User: The target is 3',5'-cyclic adenosine monophosphate phosphodiesterase CpdA from Gordonia.

Target sequence: MLVVAQISDLHFRGDAEQRERILAALDYLHDRCGGSANIDALLVTGDLTDEGTADQYREAAATLTTDIPTVTLLGNHDDRTAYRHVAHPDAADPSAPVDSALLLDGLLILALDSSIPGRNDGSISDETLTWAAEQISGAGDVPVLIAFHHPPNKVGMPFMDSIAQLDPSNLEAFVRRHPRIIGLVCGHIHSPSAGMFAGIPVVTAPGVSSTLNLPFEGDDIVNDSQPAGIAFHFVDGDRLTTHFRCVR

Starting minibinder: MRRSRRSREFERAYRQGKSIKKDMESKYPKEAKEIKEALKKAKEEKEKGGDVNEDMEELLKLFDKFLHEFGGNSDLTGEALDIVMKIKRFLKR

Predicted starting complex, target first:
């Protein structure tokens, strides 16, 4: 059984209090959970920074130090060029989708860039889906977990649904063509949720920076009393089970 | 001499509030007018050295209301959510 931890919506912004929330989540993974002894991978599922600036990406690099194999992807608050300037300064095309793969013993994790430069809604490009198909083909007969920032499904939060993946039809066809994909994991909505897309599970992680209320949870949009959260995805062969935790 | 953290956060929220108010004017003129008046009050209080917390709470309620009423059908939803988060950061609980 593999354990994949997920933190999302970090929103690094040069703010010591926000940085301490993020460090508390990392400390939970290392101290409480045993770090890389028990956790096979860490996913950071977008909105790494609040404004997509190089200084904020430098803060992220300095703060997110871990021996857990880590995959980072971008959300609508991030900027591809600024991210690559800091993280991959030799990249040939800094504006291309930020896609990556992590092959574990018994699981392929694909992190897909759902950001659309200059927009708050998301999409998975045909370029990214072509790349993803090549990764799946090259990995042999292992299950595939896909991560991206924007959910492809409606989650019942009307304003967040209006800035999700607005036309996920190409992604749906892709998922149906690749039966080794066992689940989709997302961020963006700052609320843990479970749903279905293209016949497989879709899970959103709670936010580290903040929680967004459901439509009927009072008049405020942002819930200040909810702590940072973590998702833990257990992969046993082709079975996916997700647990959520609050950081205390 | 550097501005305080609260003063910097106020200015960020204020600038973004003005930007989204301008973008709202054609489709949401009533809501834009309410936000304009709340921004004006907050700026005046800030300039006379007063505590802007109540003014920023009023602004927050206006954006929360905008998201509840229009957020599923507005191209301004992302910007409105941004300003809500920045005002919450300013107010800190």
């Amino acid at each position: 059984m593999l354990v994949v931890a997920q933190i999302s919506d970090l929103h690094f912004r040069g703010d010591a209090e926000q940085r301490e929330r993020i460090l508390a989540a990392l400390d939970y993974l290392h101290d409480r959970c045993g770090g890389s002894a028990n956790i096979d991978a860490l996913l950071v599922t977008g909105d790494l920074t609040d404004e997509g600036t190089a200084d904020q990406y430098r803060e992220a690099a300095a703060t997110l130090t871990t021996d857990i194999p880590t995959v980072t992807l971008l959300g609508n608050h991030d900027d591809r060029t600024a991210y690559r300037h800091v993280a991959h300064p030799d990249a040939a095309d800094p504006s291309a989708p930020v896609d990556s793969a992590l092959l574990l013993d018994g699981l392929l994790i694909l992190a897909l860039d759902s950001s659309i430069p200059g927009r708050n809604d998301g999409s998975i490009s045909d370029e990214t889906l072509t790349w993803a198909a090549e990764q799946i083909s090259g990995a042999g007969d292992v299950p595939v977990l896909i991560a991206f920032h924007h959910p492809p499904n409606k989650v019942g939060m009307p304003f967040m649904d209006s800035i999700a993946q607005l036309d996920p039809s190409n992604l749906e066809a892709f998922v149906r063509r690749h039966p080794r994909i066992i689940g989709l994991v997302c961020g963006h909505i700052h609320s843990p949720s479970a749903g279905m897309f293209a016949g497989i599970p879709v899970v959103t992680a709670p936010g580290v920076s903040s929680t967004l209320n459901l439509p009927f949870e009072g008049d405020d949009i942002v819930n200040d009393s909810q702590p940072a959260g973590i998702a833990f995805h257990f992969v046993d062969g082709d079975r996916l089970t997700t647990h959520f935790r609050c950081v205390r | 001499m550097r501005r305080s953290r609260r003063s910097r956060e106020f200015e960020r929220a204020y600038r973004q509030g003005k930007s989204i108010k301008k973008d709202m004017e054609s489709k949401y003129p009533k809501e834009a007018k309410e936000i304009k008046e709340a921004l004006k009050k907050a700026k005046e209080e800030k300039e006379k050295g007063g505590d802007v917390n109540e003014d920023m709470e009023e602004l927050l309620k206006l954006f929360d209301k905008f998201l509840h009423e229009f957020g599923g059908n507005s191209d301004l939803t992302g910007e409105a959510l941004d300003i809500v988060m920045k005002i919450k950061r300013f107010l800190k609980r």

Model: All structures and outcomes here are computed predictions, not laboratory measurements.

User: In the binder, Arg5 forms salt bridges with target Asp15 and Glu17, Asp82 hydrogen-bonds to target His77, and Arg89 lies against target Arg13 while pairing with Asp50. Verdict on Arg5 to Lys, Asp82 to Ser and Arg89 to Lys?

Model: Predicted to be detrimental, so the starting design remains the template. No reliable binding arrangement emerges. Lysine keeps the charge but may not reproduce arginine's broad hydrogen-bonding group, though Ser82 could equally be responsible.

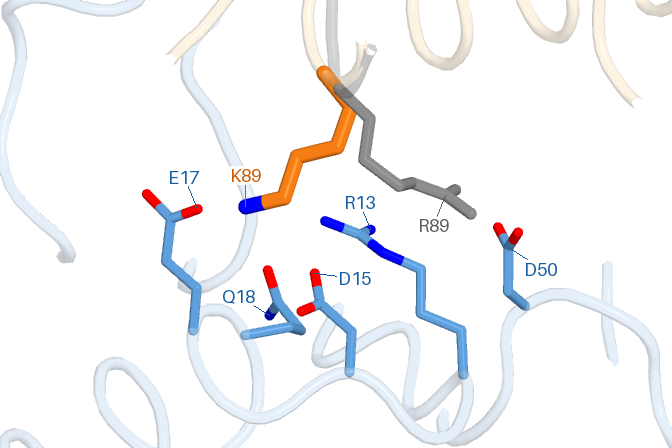
Arg89 to Lys near target Arg13, Asp15 and Asp50, with the old side chain gray, the new one orange and target residues blue. The close-ups each come from a single predicted structure, whose polar contacts are dashed; the discussion ignores those that don't recur across predictions.

User: Binder Arg12 grazes target Glu51, and loop residue Gly72 skims target Pro158, Phe159 and Ser162. Is Arg12 to Lys with Gly72 to Asp a gain-of-affinity pair?

Model: Yes, predicted affinity improves, and this becomes the template. Lys12 remains marginal, Asp72 rests against target Pro158, and binder Leu81 picks up target Phe159. The added packing may explain the gain, but neither substitution is tested alone.

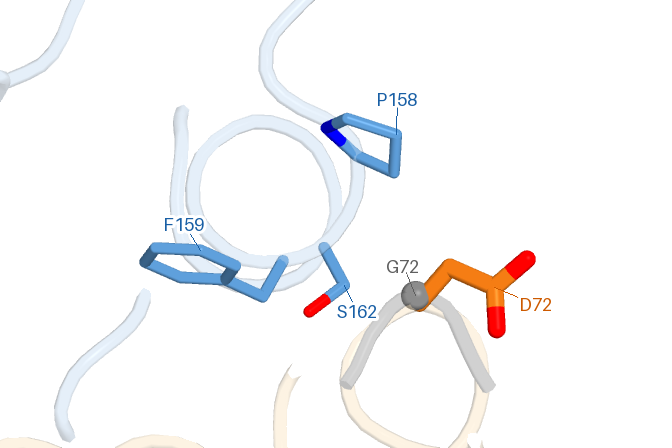
Gly72 to Asp beside target Pro158, Phe159 and Ser162.

User: Binder Lys12 is just within reach of target Glu51. His68, in helix 3, hydrogen-bonds to target Asp219's backbone and contacts Asp219 and Ile221. Would Lys12 to Glu with His68 to Tyr make a stronger or weaker candidate?

Model: Weaker, the predictions suggest. Glu12 faces the like-charged target Glu51, while Tyr68 loses the hydrogen bond and only brushes target Pro215 and Ile221. Either could outweigh a new salt bridge from binder Lys88 to target Asp220.

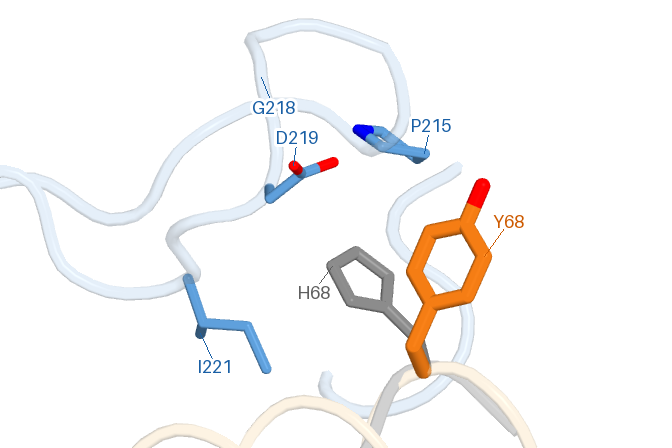
His68 to Tyr near target Pro215, Asp219 and Ile221.

User: Binder Asp64 sits against target Asp220 and Ile221, Asp82 hydrogen-bonds to target His77, and Lys86 pairs with target Asp50. Would I regret ordering Asp64 to Glu, Asp82 to Glu and Lys86 to Ser?

Model: Probably; modelled binding gets worse. Glu64 puts its charge near target Asp220, Glu82 touches His77 without the hydrogen bond, and Ser86 gives up the salt bridge. Binder Lys12 takes over pairing with Asp50, but other contacts disappear. More negative charge probably suits this acidic surface poorly.

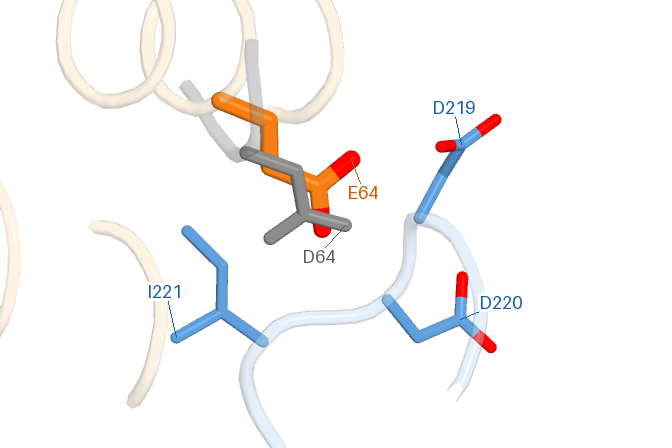
Asp64 to Glu beside target Asp219, Asp220 and Ile221.

User: Binder His68 holds target Asp219 and Ile221. In helix 4, Lys88 contacts target Asp224 and Val222, hydrogen-bonding to the latter's backbone, and Arg89 pairs with target Asp50. Would His68 to Ala, Lys88 to Ile and Arg89 to Gln help or hurt?

Model: Hurt, and badly, by prediction. The binder has no dependable placement. Removing the side chains behind both backbone hydrogen bonds and the salt bridge is a plausible cause, though their shares cannot be separated.

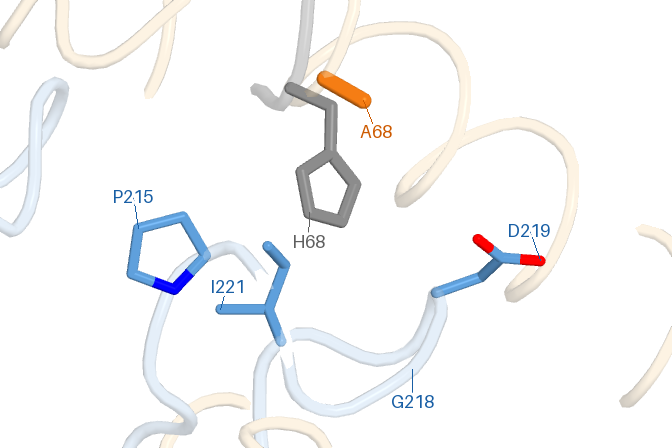
His68 to Ala, overlaid on the template's pose, near target Pro215, Asp219 and Ile221.

User: Binder Leu67 nestles against target Phe159 and Ile221, while terminal Arg93 has no lasting contact. With Leu67 to Phe and Arg93 to Leu, would you call the result a stronger or weaker binder?

Model: Much weaker, as computed, with no trustworthy structure for the complex. A rigid aromatic ring may not fit where leucine does, although an effect of Leu93 cannot be excluded.

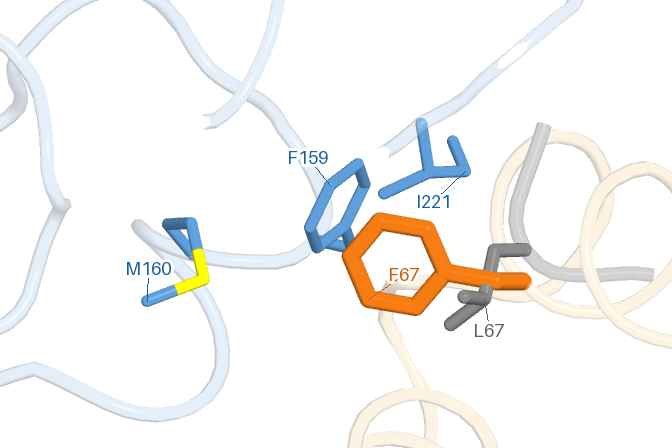
Leu67 to Phe, overlaid on the template's pose, near target Phe159, Met160 and Ile221.

User: Binder Val84, in helix 4, lightly touches target Ile221 and Val222. Verdict on Val84 to Ala?

Model: Beneficial in the predictions, and it joins the template. Ala84 only grazes target Val222. Binder Asp64 gains a hydrogen bond to target Ile221's backbone, while Leu81 loses target Phe159. The smaller side chain may let the binder settle differently, and alanine also favors helices.

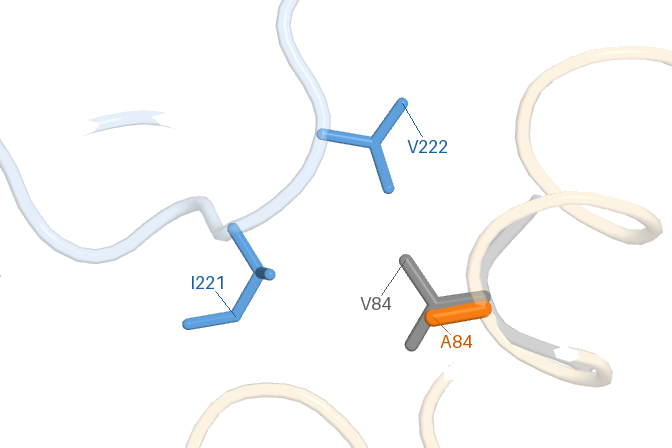
Val84 to Ala beside target Ile221 and Val222.

User: Binder loop residue Asn73 has no persistent partner, and Glu79 just reaches target Asn120. Do Asn73 to Asp and Glu79 to Asp bring a gain in affinity?

Model: No, expected affinity is about the same, and the template stands. Both positions stay peripheral, which probably explains the tolerance, although binder Thr77 loses contact with target Ile163.

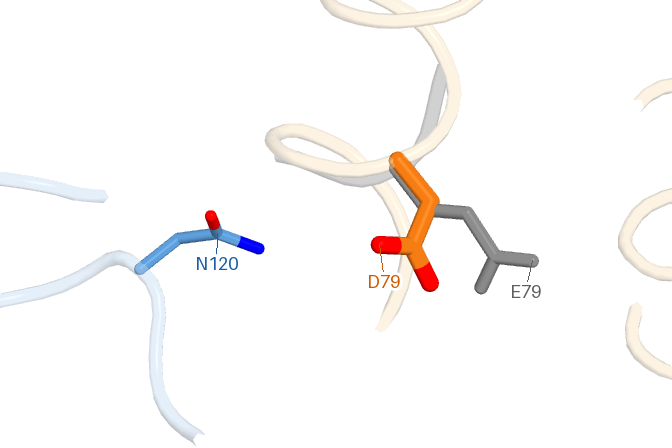
Glu79 to Asp near target Asn120.

User: In this template, binder Lys12 forms a salt bridge with target Glu51, and Leu67 leans on target Ile221. Would Lys12 to Pro with Leu67 to Val be a stronger or weaker candidate?

Model: Far weaker, it seems from the modelling. Pro12 loses the salt bridge, and binder Asp64 loses its hydrogen bond to the target backbone. Val67 still reaches target Ile221 and adds Phe159, so proline distorting helix 1 is a reasonable suspect, though valine is not cleared.

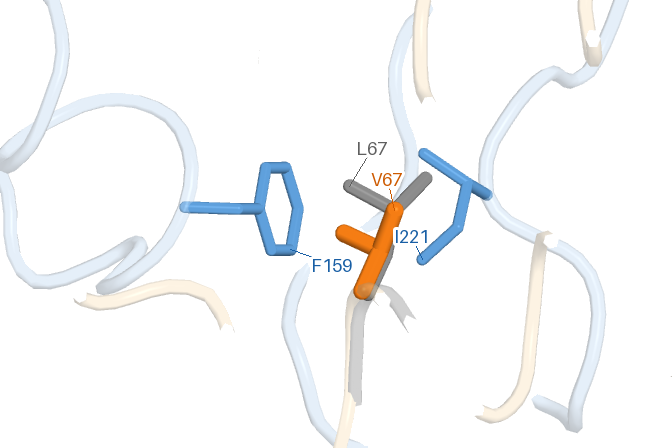
Leu67 to Val beside target Phe159 and Ile221.

User: Binder Arg5 pairs with target Asp15, Glu9 has no stable contact, and Asp64 lies against target Asp220 while hydrogen-bonding to Ile221's backbone. Are Arg5 to Glu, Glu9 to Tyr and Asp64 to Asn something I'd regret ordering?

Model: No, predicted binding improves, and all three enter the template. Tyr9 hydrogen-bonds to target Arg13 and Asp15. Asn64 keeps the backbone bond and adds one to target Asp220, as a neutral amide can donate to a carboxylate. Together these may outweigh the like charge Glu5 brings near Asp15.

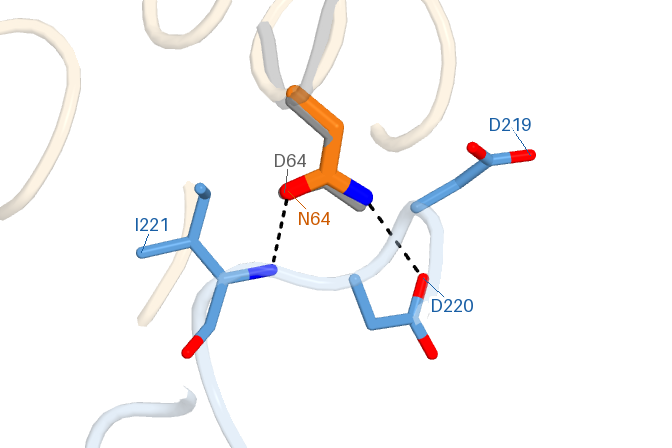
Asp64 to Asn beside target Asp219, Asp220 and Ile221.

User: Binder Leu67 contacts target Ile221, Asp82 sits near the like-charged target Asp50, and Ala84 skims target Val222. Would Leu67 to Tyr, Asp82 to Thr and Ala84 to Val help or hurt?

Model: They are predicted to hurt greatly, leaving no credible bound position. Tyr67 may be too bulky, echoing Phe67. However, this design also reverses the favorable Ala84 substitution and alters Asp82, so the cause is uncertain.

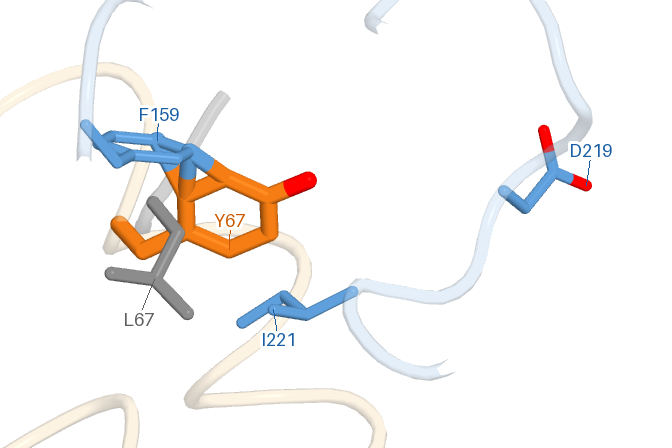
Leu67 to Tyr near target Phe159, Asp219 and Ile221.

User: Binder Leu60 is at the fringe of target Asp220. Arg89 pairs with target Asp50 but presses against positively charged target Arg13. With Leu60 to His and Arg89 to Glu, is the binder stronger or weaker?

Model: Weaker, by prediction. His60 stays marginal. Glu89 forms a salt bridge with target Arg13, but abandons Asp50 and approaches Asp15. Reversing the charge seems to trade one repulsion for another.

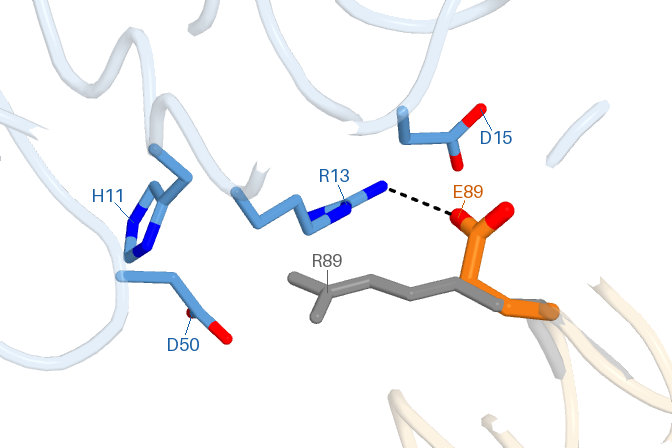
Arg89 to Glu among target Arg13, Asp15 and Asp50.

User: Binder Asn73 now brushes target Ser162, and the template's Arg89 still contacts target Arg13 and Asp50. Verdict on Asn73 to Asp with Arg89 to Tyr?

Model: Computed to be beneficial, and both carry forward. Asp73 stays peripheral, while Tyr89 packs against and hydrogen-bonds to both target Arg13 and Asp50. An uncharged ring with a hydroxyl can serve both charges, so Tyr89 is the likelier contributor, particularly as Asp73 featured in an earlier neutral design.

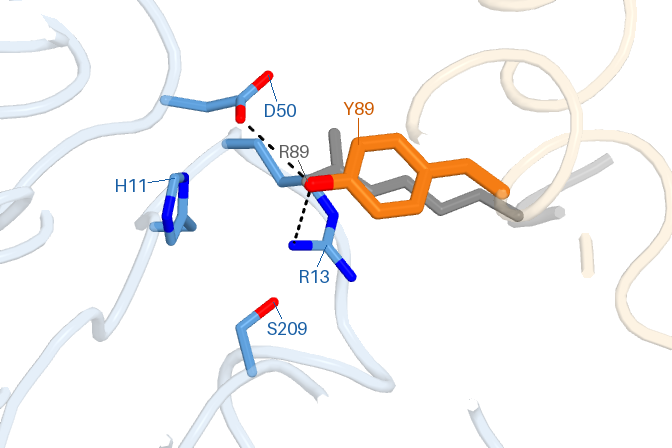
Arg89 to Tyr among target His11, Arg13, Asp50 and Ser209.

User: Binder Ser19 and Asp51 make no regular target contact, and Lys92 is near the like-charged target Arg13. Do Ser19 to Arg, Asp51 to Asn and Lys92 to Arg gain affinity?

Model: No, predicted affinity is essentially unchanged, so none is kept. Arg19 and Asn51 find no partners. Arg92 forms salt bridges with target Glu17 and Asp224 but lies near Arg13 and Arg21, so attraction and repulsion may cancel.

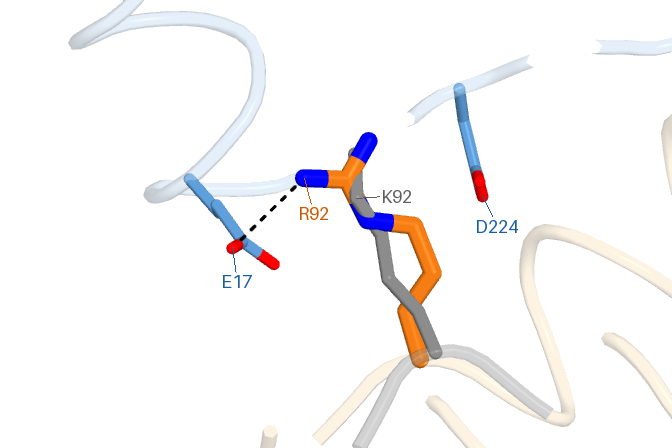
Lys92 to Arg near target Glu17 and Asp224.

User: Which design is best overall, and what does this target want?

Model: The template that gains Asp73 and Tyr89 is predicted to bind far better than the start, with a confidently modelled interface.

Its sequence: MRRSERSRYFEKAYRQGKSIKKDMESKYPKEAKEIKEALKKAKEEKEKGGDVNEDMEELLKLFNKFLHEFGDDSDLTGEALDIAMKIKYFLKR

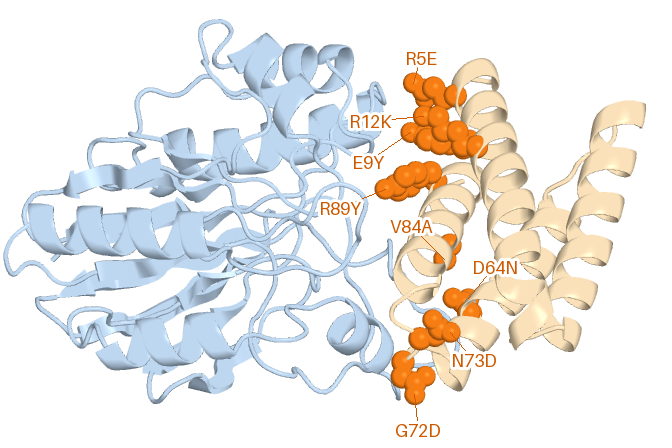
The whole final complex, with the target pale blue, the binder pale orange and side chains that differ from the start as orange spheres.

The predictions favor neutral hydrogen-bonding side chains where the target's charges cluster: binder Tyr9 and Tyr89 around target Arg13, Asp15 and Asp50, and binder Asn64 beside target Asp220. Binder His68 and Lys88 grip the target backbone at Asp219 and Val222, while Lys12 and Lys86 pair with target Glu51 and Asp50.

Hydrophobic contact comes from binder Leu67 on target Ile221 and binder Leu81 on target Met160 and Leu212, with small alanine preferred to valine at binder position 84.

The predictions argue against replacing binder Leu67 or His68, putting proline in helix 1, or placing glutamate at binder positions 12, 64 or 89. Each of those changes comes alongside others, so these cautions remain inferences.